Reshaping a minibinder against RbfA

A helix that mixes greasy and charged side chains poses a double problem: a binder must shield the hydrocarbon from water while giving the nearby charges suitable partners. Such a surface lies on the 30S ribosome-binding factor RbfA from Thermithiobacillus, approached here by a helical minibinder of 92 residues. All structures and binding effects below are predicted by computer, and none has been measured.

Target sequence: MPRDFSRSRRIAHLLQEEIAALLPELRDLRAVHAIPPTISGVDVTPDMKSARVFFSLLSGPEHAEEVRAILQHASGYLRHQLGKRLDLRRIPNLHFEYDRSFDEGARMSRLIRGALEEDGQADGEDVDRD

Starting binder: SPLEAKYEATIEFYEEVYRAAKELYRELIEAGDPLSLKYAAVLRPAYKFAKQVIDKAKRLSSIEAKLAYLEGVREFINDLVEYIEHVERKRQ

At the outset, the binder's second and third helices cover the target's Met108, Ile112 and Leu116, with salt bridges around them. Each mutant is built on the current lead, the best design so far, and compared with it. Substitutions are always in the binder.

The first mutant combines Ser62Lys and Phe76Ser, and ranks worse. Loop residue 62 has no steady partner beforehand, whereas Phe76, in the third helix, rests against the target's Met108 and Ile112. The mutant cannot be placed reliably on the target. Losing that hydrophobic cover is a plausible cause, though the lysine may contribute.

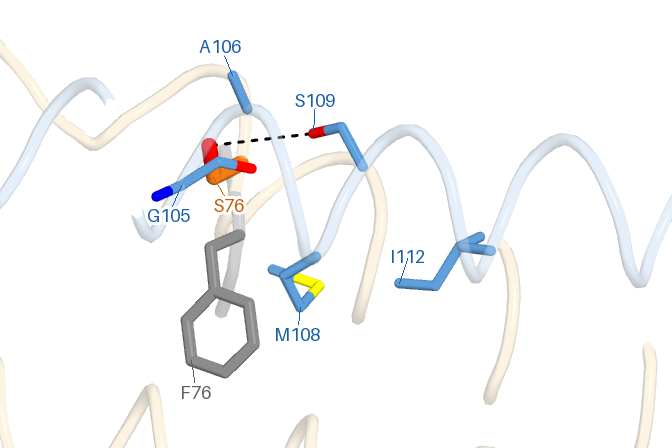
Phe76Ser near the target's Met108 and Ile112, with the old side chain gray, the new one orange and target residues blue. In every panel, a dashed line is a polar contact in that particular model; the description keeps to bonds found in a majority of the models.

Ala65Trp, in the third helix, leaves the ranking about the same. The alanine has no lasting contact, while the indole reaches the target's Gln16 and Ser40. Laying a large ring against these polar residues apparently earns little, and the starting design stays.

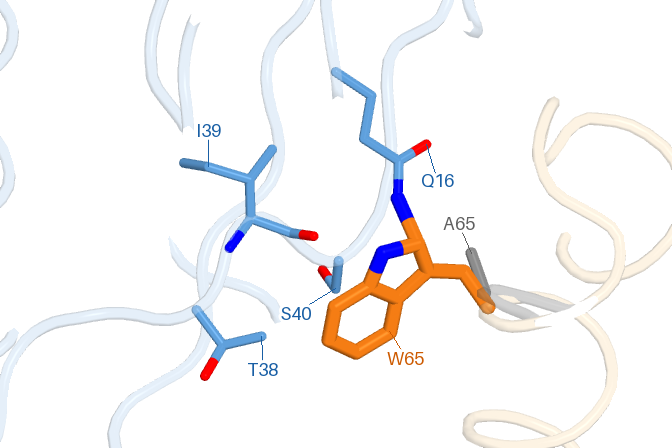
Ala65Trp beside the target's Gln16 and Ser40, with the old binder laid onto the new pose.

Lys38Arg and Lys56Arg, both in the second helix, make no appreciable difference. The arginines preserve the salt bridges to the target's Asp119 and Asp99, respectively, although position 56 loses a hydrogen bond to the target's Ser101. Either positive side chain seems to serve, and the lysines remain.

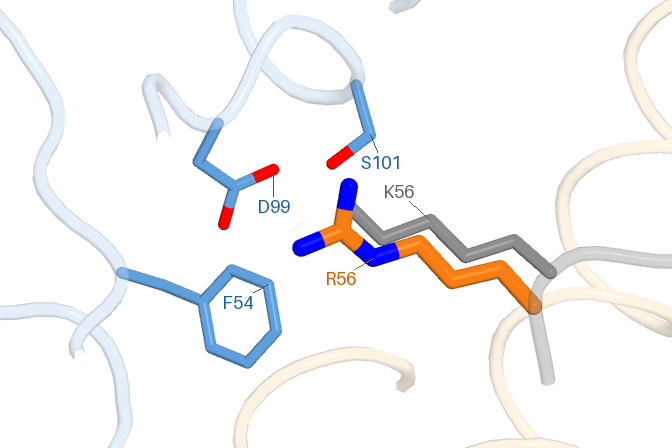
Lys56Arg with the target's Phe54, Asp99 and Ser101.

With Ser61Tyr and Tyr69His, the mutant is expected to be a stronger binder and becomes the current lead. Loop residue Ser61 only grazes the target's Asp43. The tyrosine makes a backbone hydrogen bond to it and lies along the target's Asp43, Thr45 and Pro46, while the binder's Leu60 and Ser62 also engage Asp43. In the third helix, His69 keeps little of the tyrosine's contact with the target's Ser101. The anchored loop probably explains the gain, but the substitutions are not tested separately.

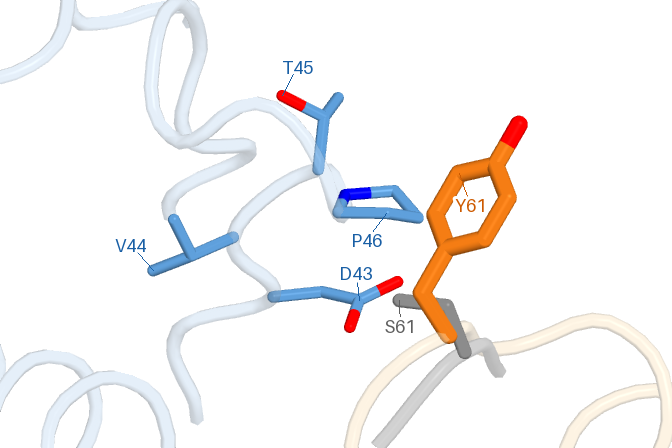
Ser61Tyr along the target's Asp43, Val44, Thr45 and Pro46.

Ala46Trp, Tyr61His and Tyr83Ile together rank far worse, with no dependable model of the complex. In the current lead, second-helix Ala46 sits just within reach of the target's Met108 and Ile112, Tyr61 holds the strand edge, and third-helix Tyr83 covers the target's Ile112, Ala115 and Leu116. Crowding by tryptophan or the loss of either tyrosine could be responsible.

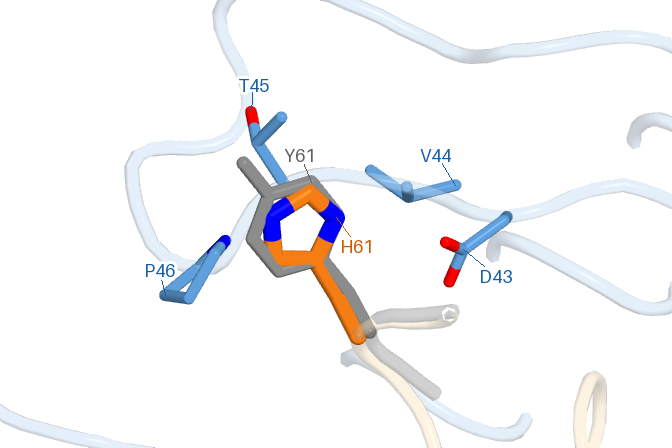
Tyr61His beside the target's Asp43, Thr45 and Pro46.

Asp79Asn ranks level with the current lead and is not kept. This third-helix aspartate hydrogen-bonds to the target's Ser109, leans on its Ile112 and forms a salt bridge with its Arg113. Asparagine retains the first two and hydrogen-bonds to the arginine, so the charge appears dispensable.

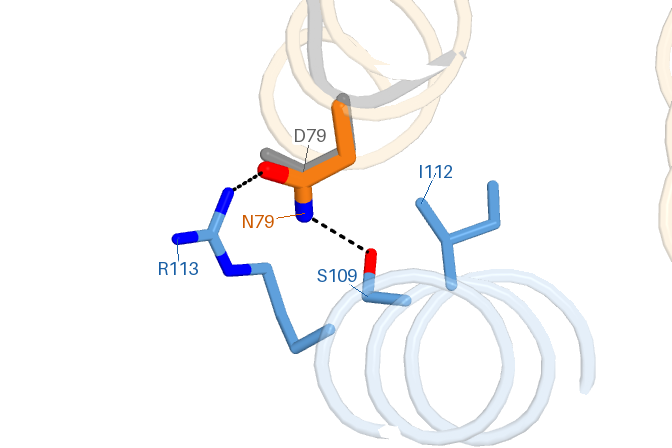
Asp79Asn among the target's Ser109, Ile112 and Arg113.

Asp79Glu, at the same position, is predicted to bind more weakly. The hydrogen bond and salt bridge both survive, so the contacts offer no clear explanation. Taken with the asparagine result, this suggests that length matters more than charge here: an extra methylene may fit awkwardly.

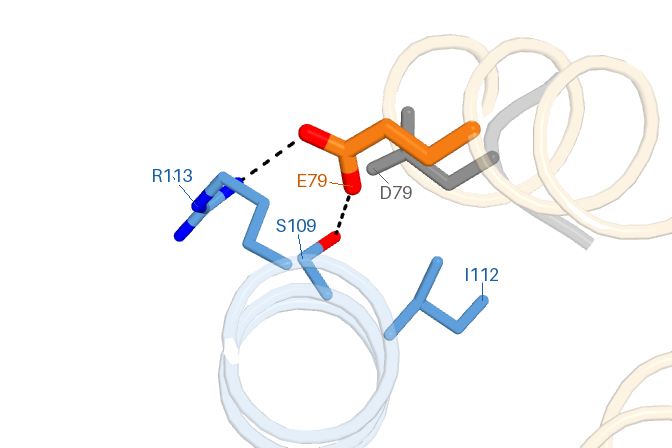
Asp79Glu with the target's Ser109, Ile112 and Arg113.

Pairing Lys56Ala with Glu64Asn gives a far worse ranking and an uncertain binding arrangement. In the current lead, Lys56 lies against the target's Phe54 and pairs with its Asp99, while third-helix Glu64 touches the target's Arg9. Both substitutions remove a charge near an opposite one, and either could be costly.

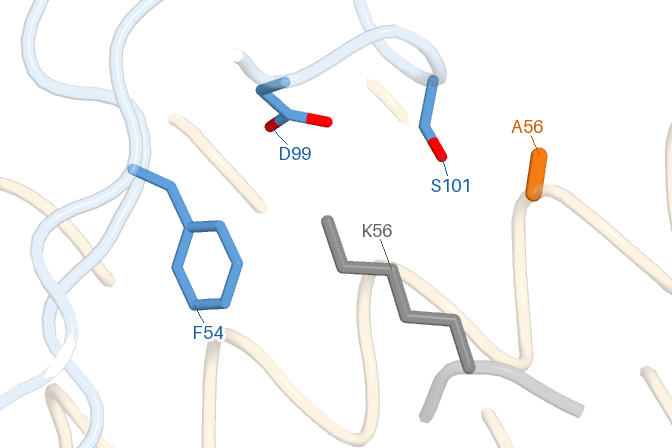
Lys56Ala near the target's Phe54 and Asp99, with the mutant laid onto the earlier pose.

The triple mutant Tyr61Asn, Glu82Arg and His86Tyr comes out about even, so the lead is unchanged. Asn61 gives up the target's Thr45 and Pro46, but keeps the backbone hydrogen bond to Asp43 and adds another bond to it. In the third helix, Arg82 leaves the target's Leu116 and approaches the like-charged Arg113. Tyr86 still covers the target's Leu116 and Asp119, without histidine's hydrogen bond. Gains and losses may cancel, but the loop can evidently dock without a ring at 61.

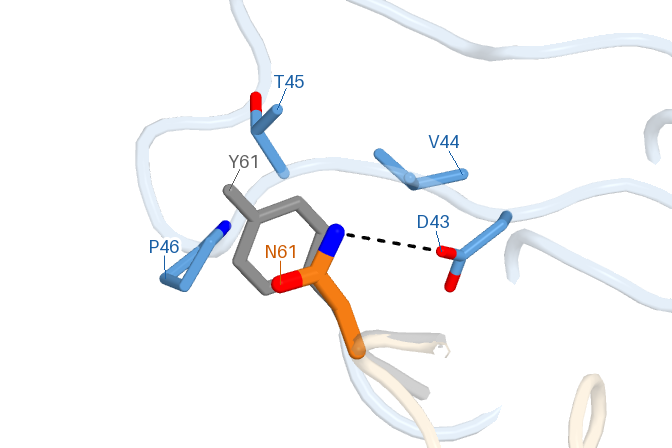
Tyr61Asn beside the target's Asp43, Thr45 and Pro46.

His69Ser is expected to be a much weaker binder, and its position on the target becomes unreliable. The histidine merely brushes the target's Ser101, so direct contacts do not explain this. Since both tyrosine and histidine support a defined complex, a ring here may brace the binder or fill space that serine leaves empty.

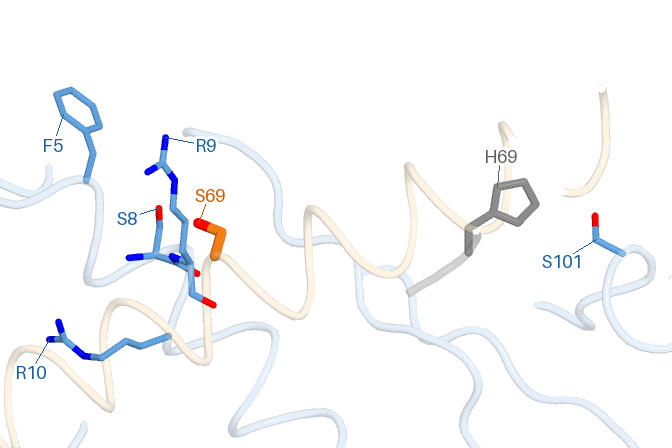
His69Ser near the target's Arg9 and Ser101, with the mutant laid onto the earlier pose.

For Ser62Ala with Leu80Phe, the ranking is far worse and no trustworthy complex emerges. Ser62 hydrogen-bonds to the target's Asp43 through both backbone and side chain, and alanine lacks the hydroxyl. Third-helix Leu80 meets the target's Ile112, where phenylalanine may be too bulky. The two effects cannot be separated.

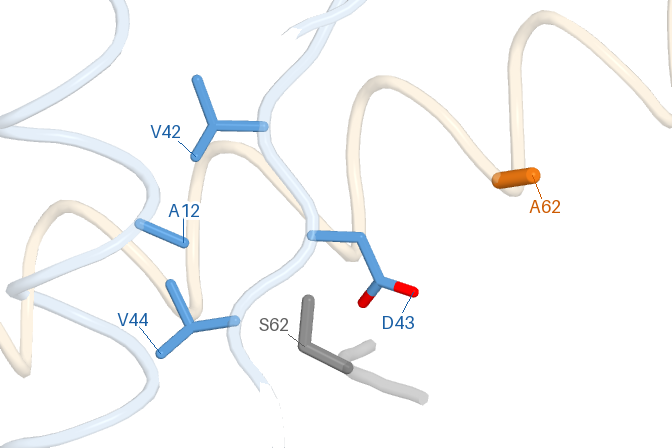
Ser62Ala near the target's Asp43 and Val44, with the mutant laid onto the earlier pose.

Glu4Gln and Glu64Leu rank far worse, leaving the docking unresolved. First-helix Glu4 forms a salt bridge with the target's Arg9, which Glu64 also touches. Neutralizing both plausibly deprives that arginine of its negative surroundings.

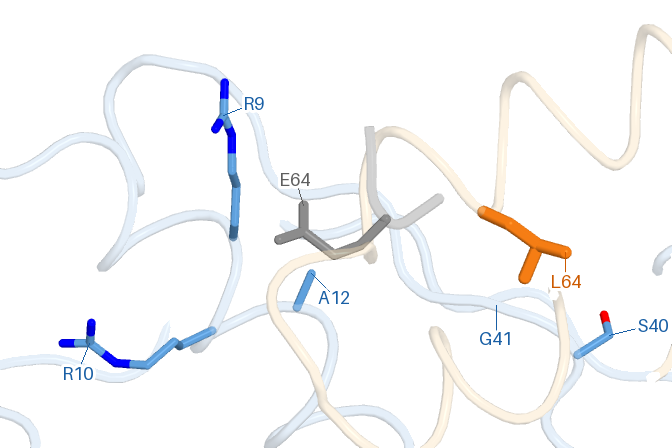
Glu64Leu near the target's Arg9 and Arg10, with the mutant laid onto the earlier pose.

Leu3Phe with Glu64Asp ranks better, and both pass into the current lead. Neither leucine nor phenylalanine at first-helix position 3 holds a steady contact in this comparison, and Asp64 touches the target's Arg9 as glutamate does. The negative charge is preserved, but the contacts do not reveal the source of the gain.

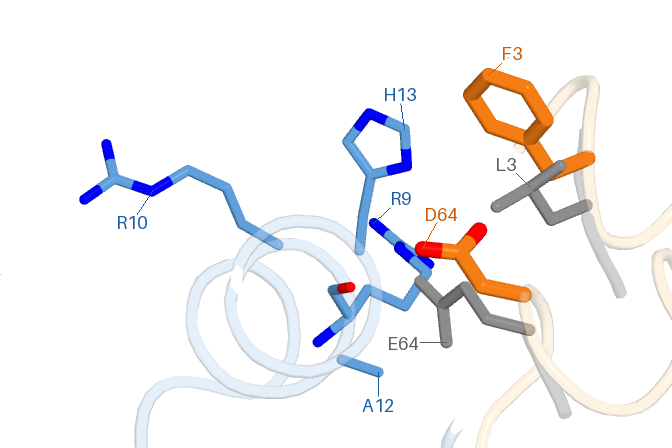
Glu64Asp and Leu3Phe near the target's Arg9, Arg10 and His13.

Val73Leu is predicted to strengthen binding and is carried forward. In the current lead, this third-helix valine scarcely reaches the target's Ser101 and Phe102, whereas leucine settles against both. The binder's Val42 also gains contact with the target's Leu111 and Ile112, though Phe76 loses the target's Gly105. One extra carbon probably fills a gap.

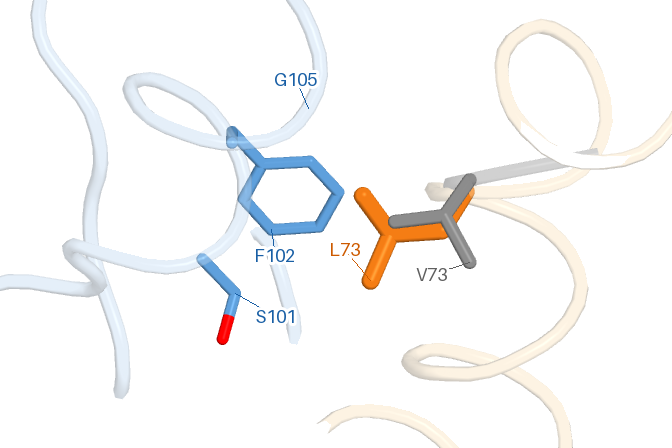
Val73Leu against the target's Ser101 and Phe102.

Tyr39Trp, His86Phe and Glu88Arg rank better as a group and form the new current lead. Second-helix position 39 only skims the target's Asp119 before and after, and third-helix position 88 stays clear of the target. Phe86 forfeits the hydrogen bond to Asp119 but offers a less polar ring to the target's Leu116. Elsewhere, Ser62 gains a hydrogen bond to the backbone of the target's Val44, and Asp64 meets the target's His13. No single substitution can be credited.

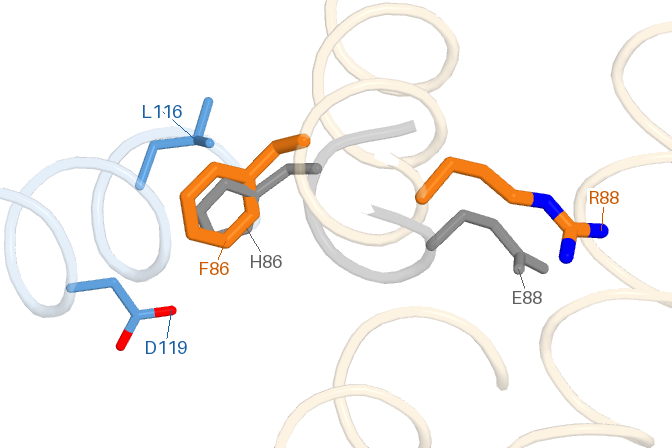
His86Phe and Glu88Arg, with the target's Leu116 and Asp119.

Combining Asp64Thr, His69Tyr and Phe86Ser yields a much weaker predicted binder. Asp64, by now paired with the target's Arg10 and touching its His13, gives way to a threonine that meets only Arg9. Ser86 hardly reaches the target's Leu116, and the binder's Phe3 loses a contact with the target's Arg10. Tyr69 hydrogen-bonds to the target's Ser101, but any benefit seems outweighed by the lost charge and ring.

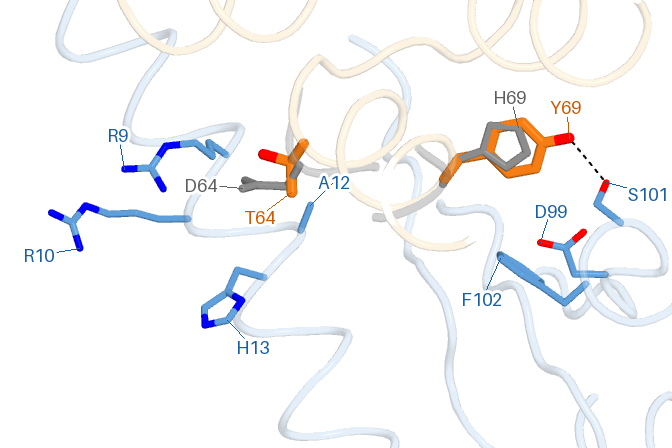
Asp64Thr and His69Tyr, with the target's Arg9, Arg10, His13 and Ser101.

Glu82Pro leaves the ranking essentially unchanged and is not adopted. Proline abandons glutamate's salt bridge to the target's Arg113 and its contact with Leu116, and usually strains a helix. The contacts do not explain this tolerance.

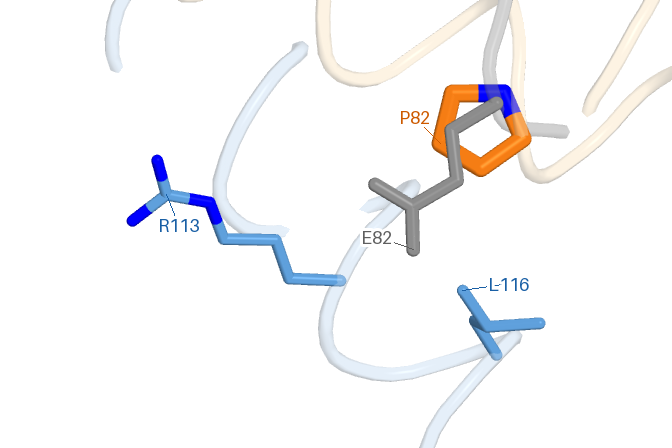
Glu82Pro near the target's Arg113 and Leu116.

The best design overall carries Leu3Phe, Tyr39Trp, Ser61Tyr, Glu64Asp, Tyr69His, Val73Leu, His86Phe and Glu88Arg. It ranks far better than the start, and its interface is modelled with confidence.

Final binder: SPFEAKYEATIEFYEEVYRAAKELYRELIEAGDPLSLKWAAVLRPAYKFAKQVIDKAKRLYSIDAKLAHLEGLREFINDLVEYIEFVRRKRQ

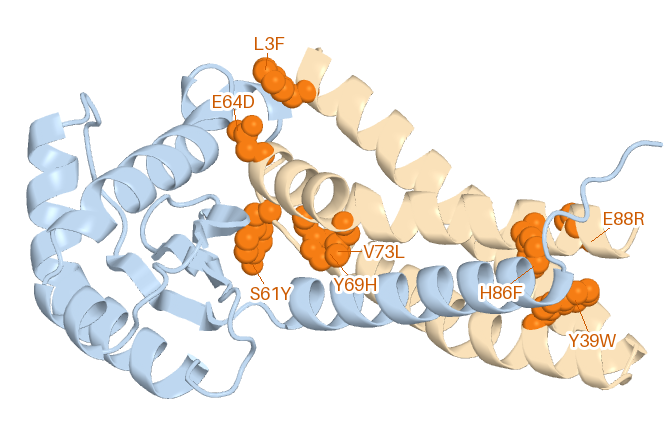
The final complex, with the target pale blue, the binder pale orange and side chains that differ from the start as orange spheres.

Against this target, the predictions favor continuous hydrophobic cover from Phe102 to Leu116, supplied by the binder's Val42, Pro45, Phe49, Leu73, Phe76, Leu80, Tyr83 and Phe86. They also favor a loop that hydrogen-bonds to the target's Asp43, with tyrosine or perhaps asparagine at 61 and serine at 62. Around these, the binder does well with positive side chains at 38 and 56 facing the target's Asp119 and Asp99, an acid at 64 near its Arg9 and Arg10, a ring at 69, and a short aspartate or asparagine at 79. The clearest substitutions to avoid are serine at 69 and glutamate at 79. Shrinking the rings at 76, 83 or 86, adding bulk at 46 or 80, and neutralizing 4, 56 or 64 also look unfavorable, although that evidence comes only from combined substitutions.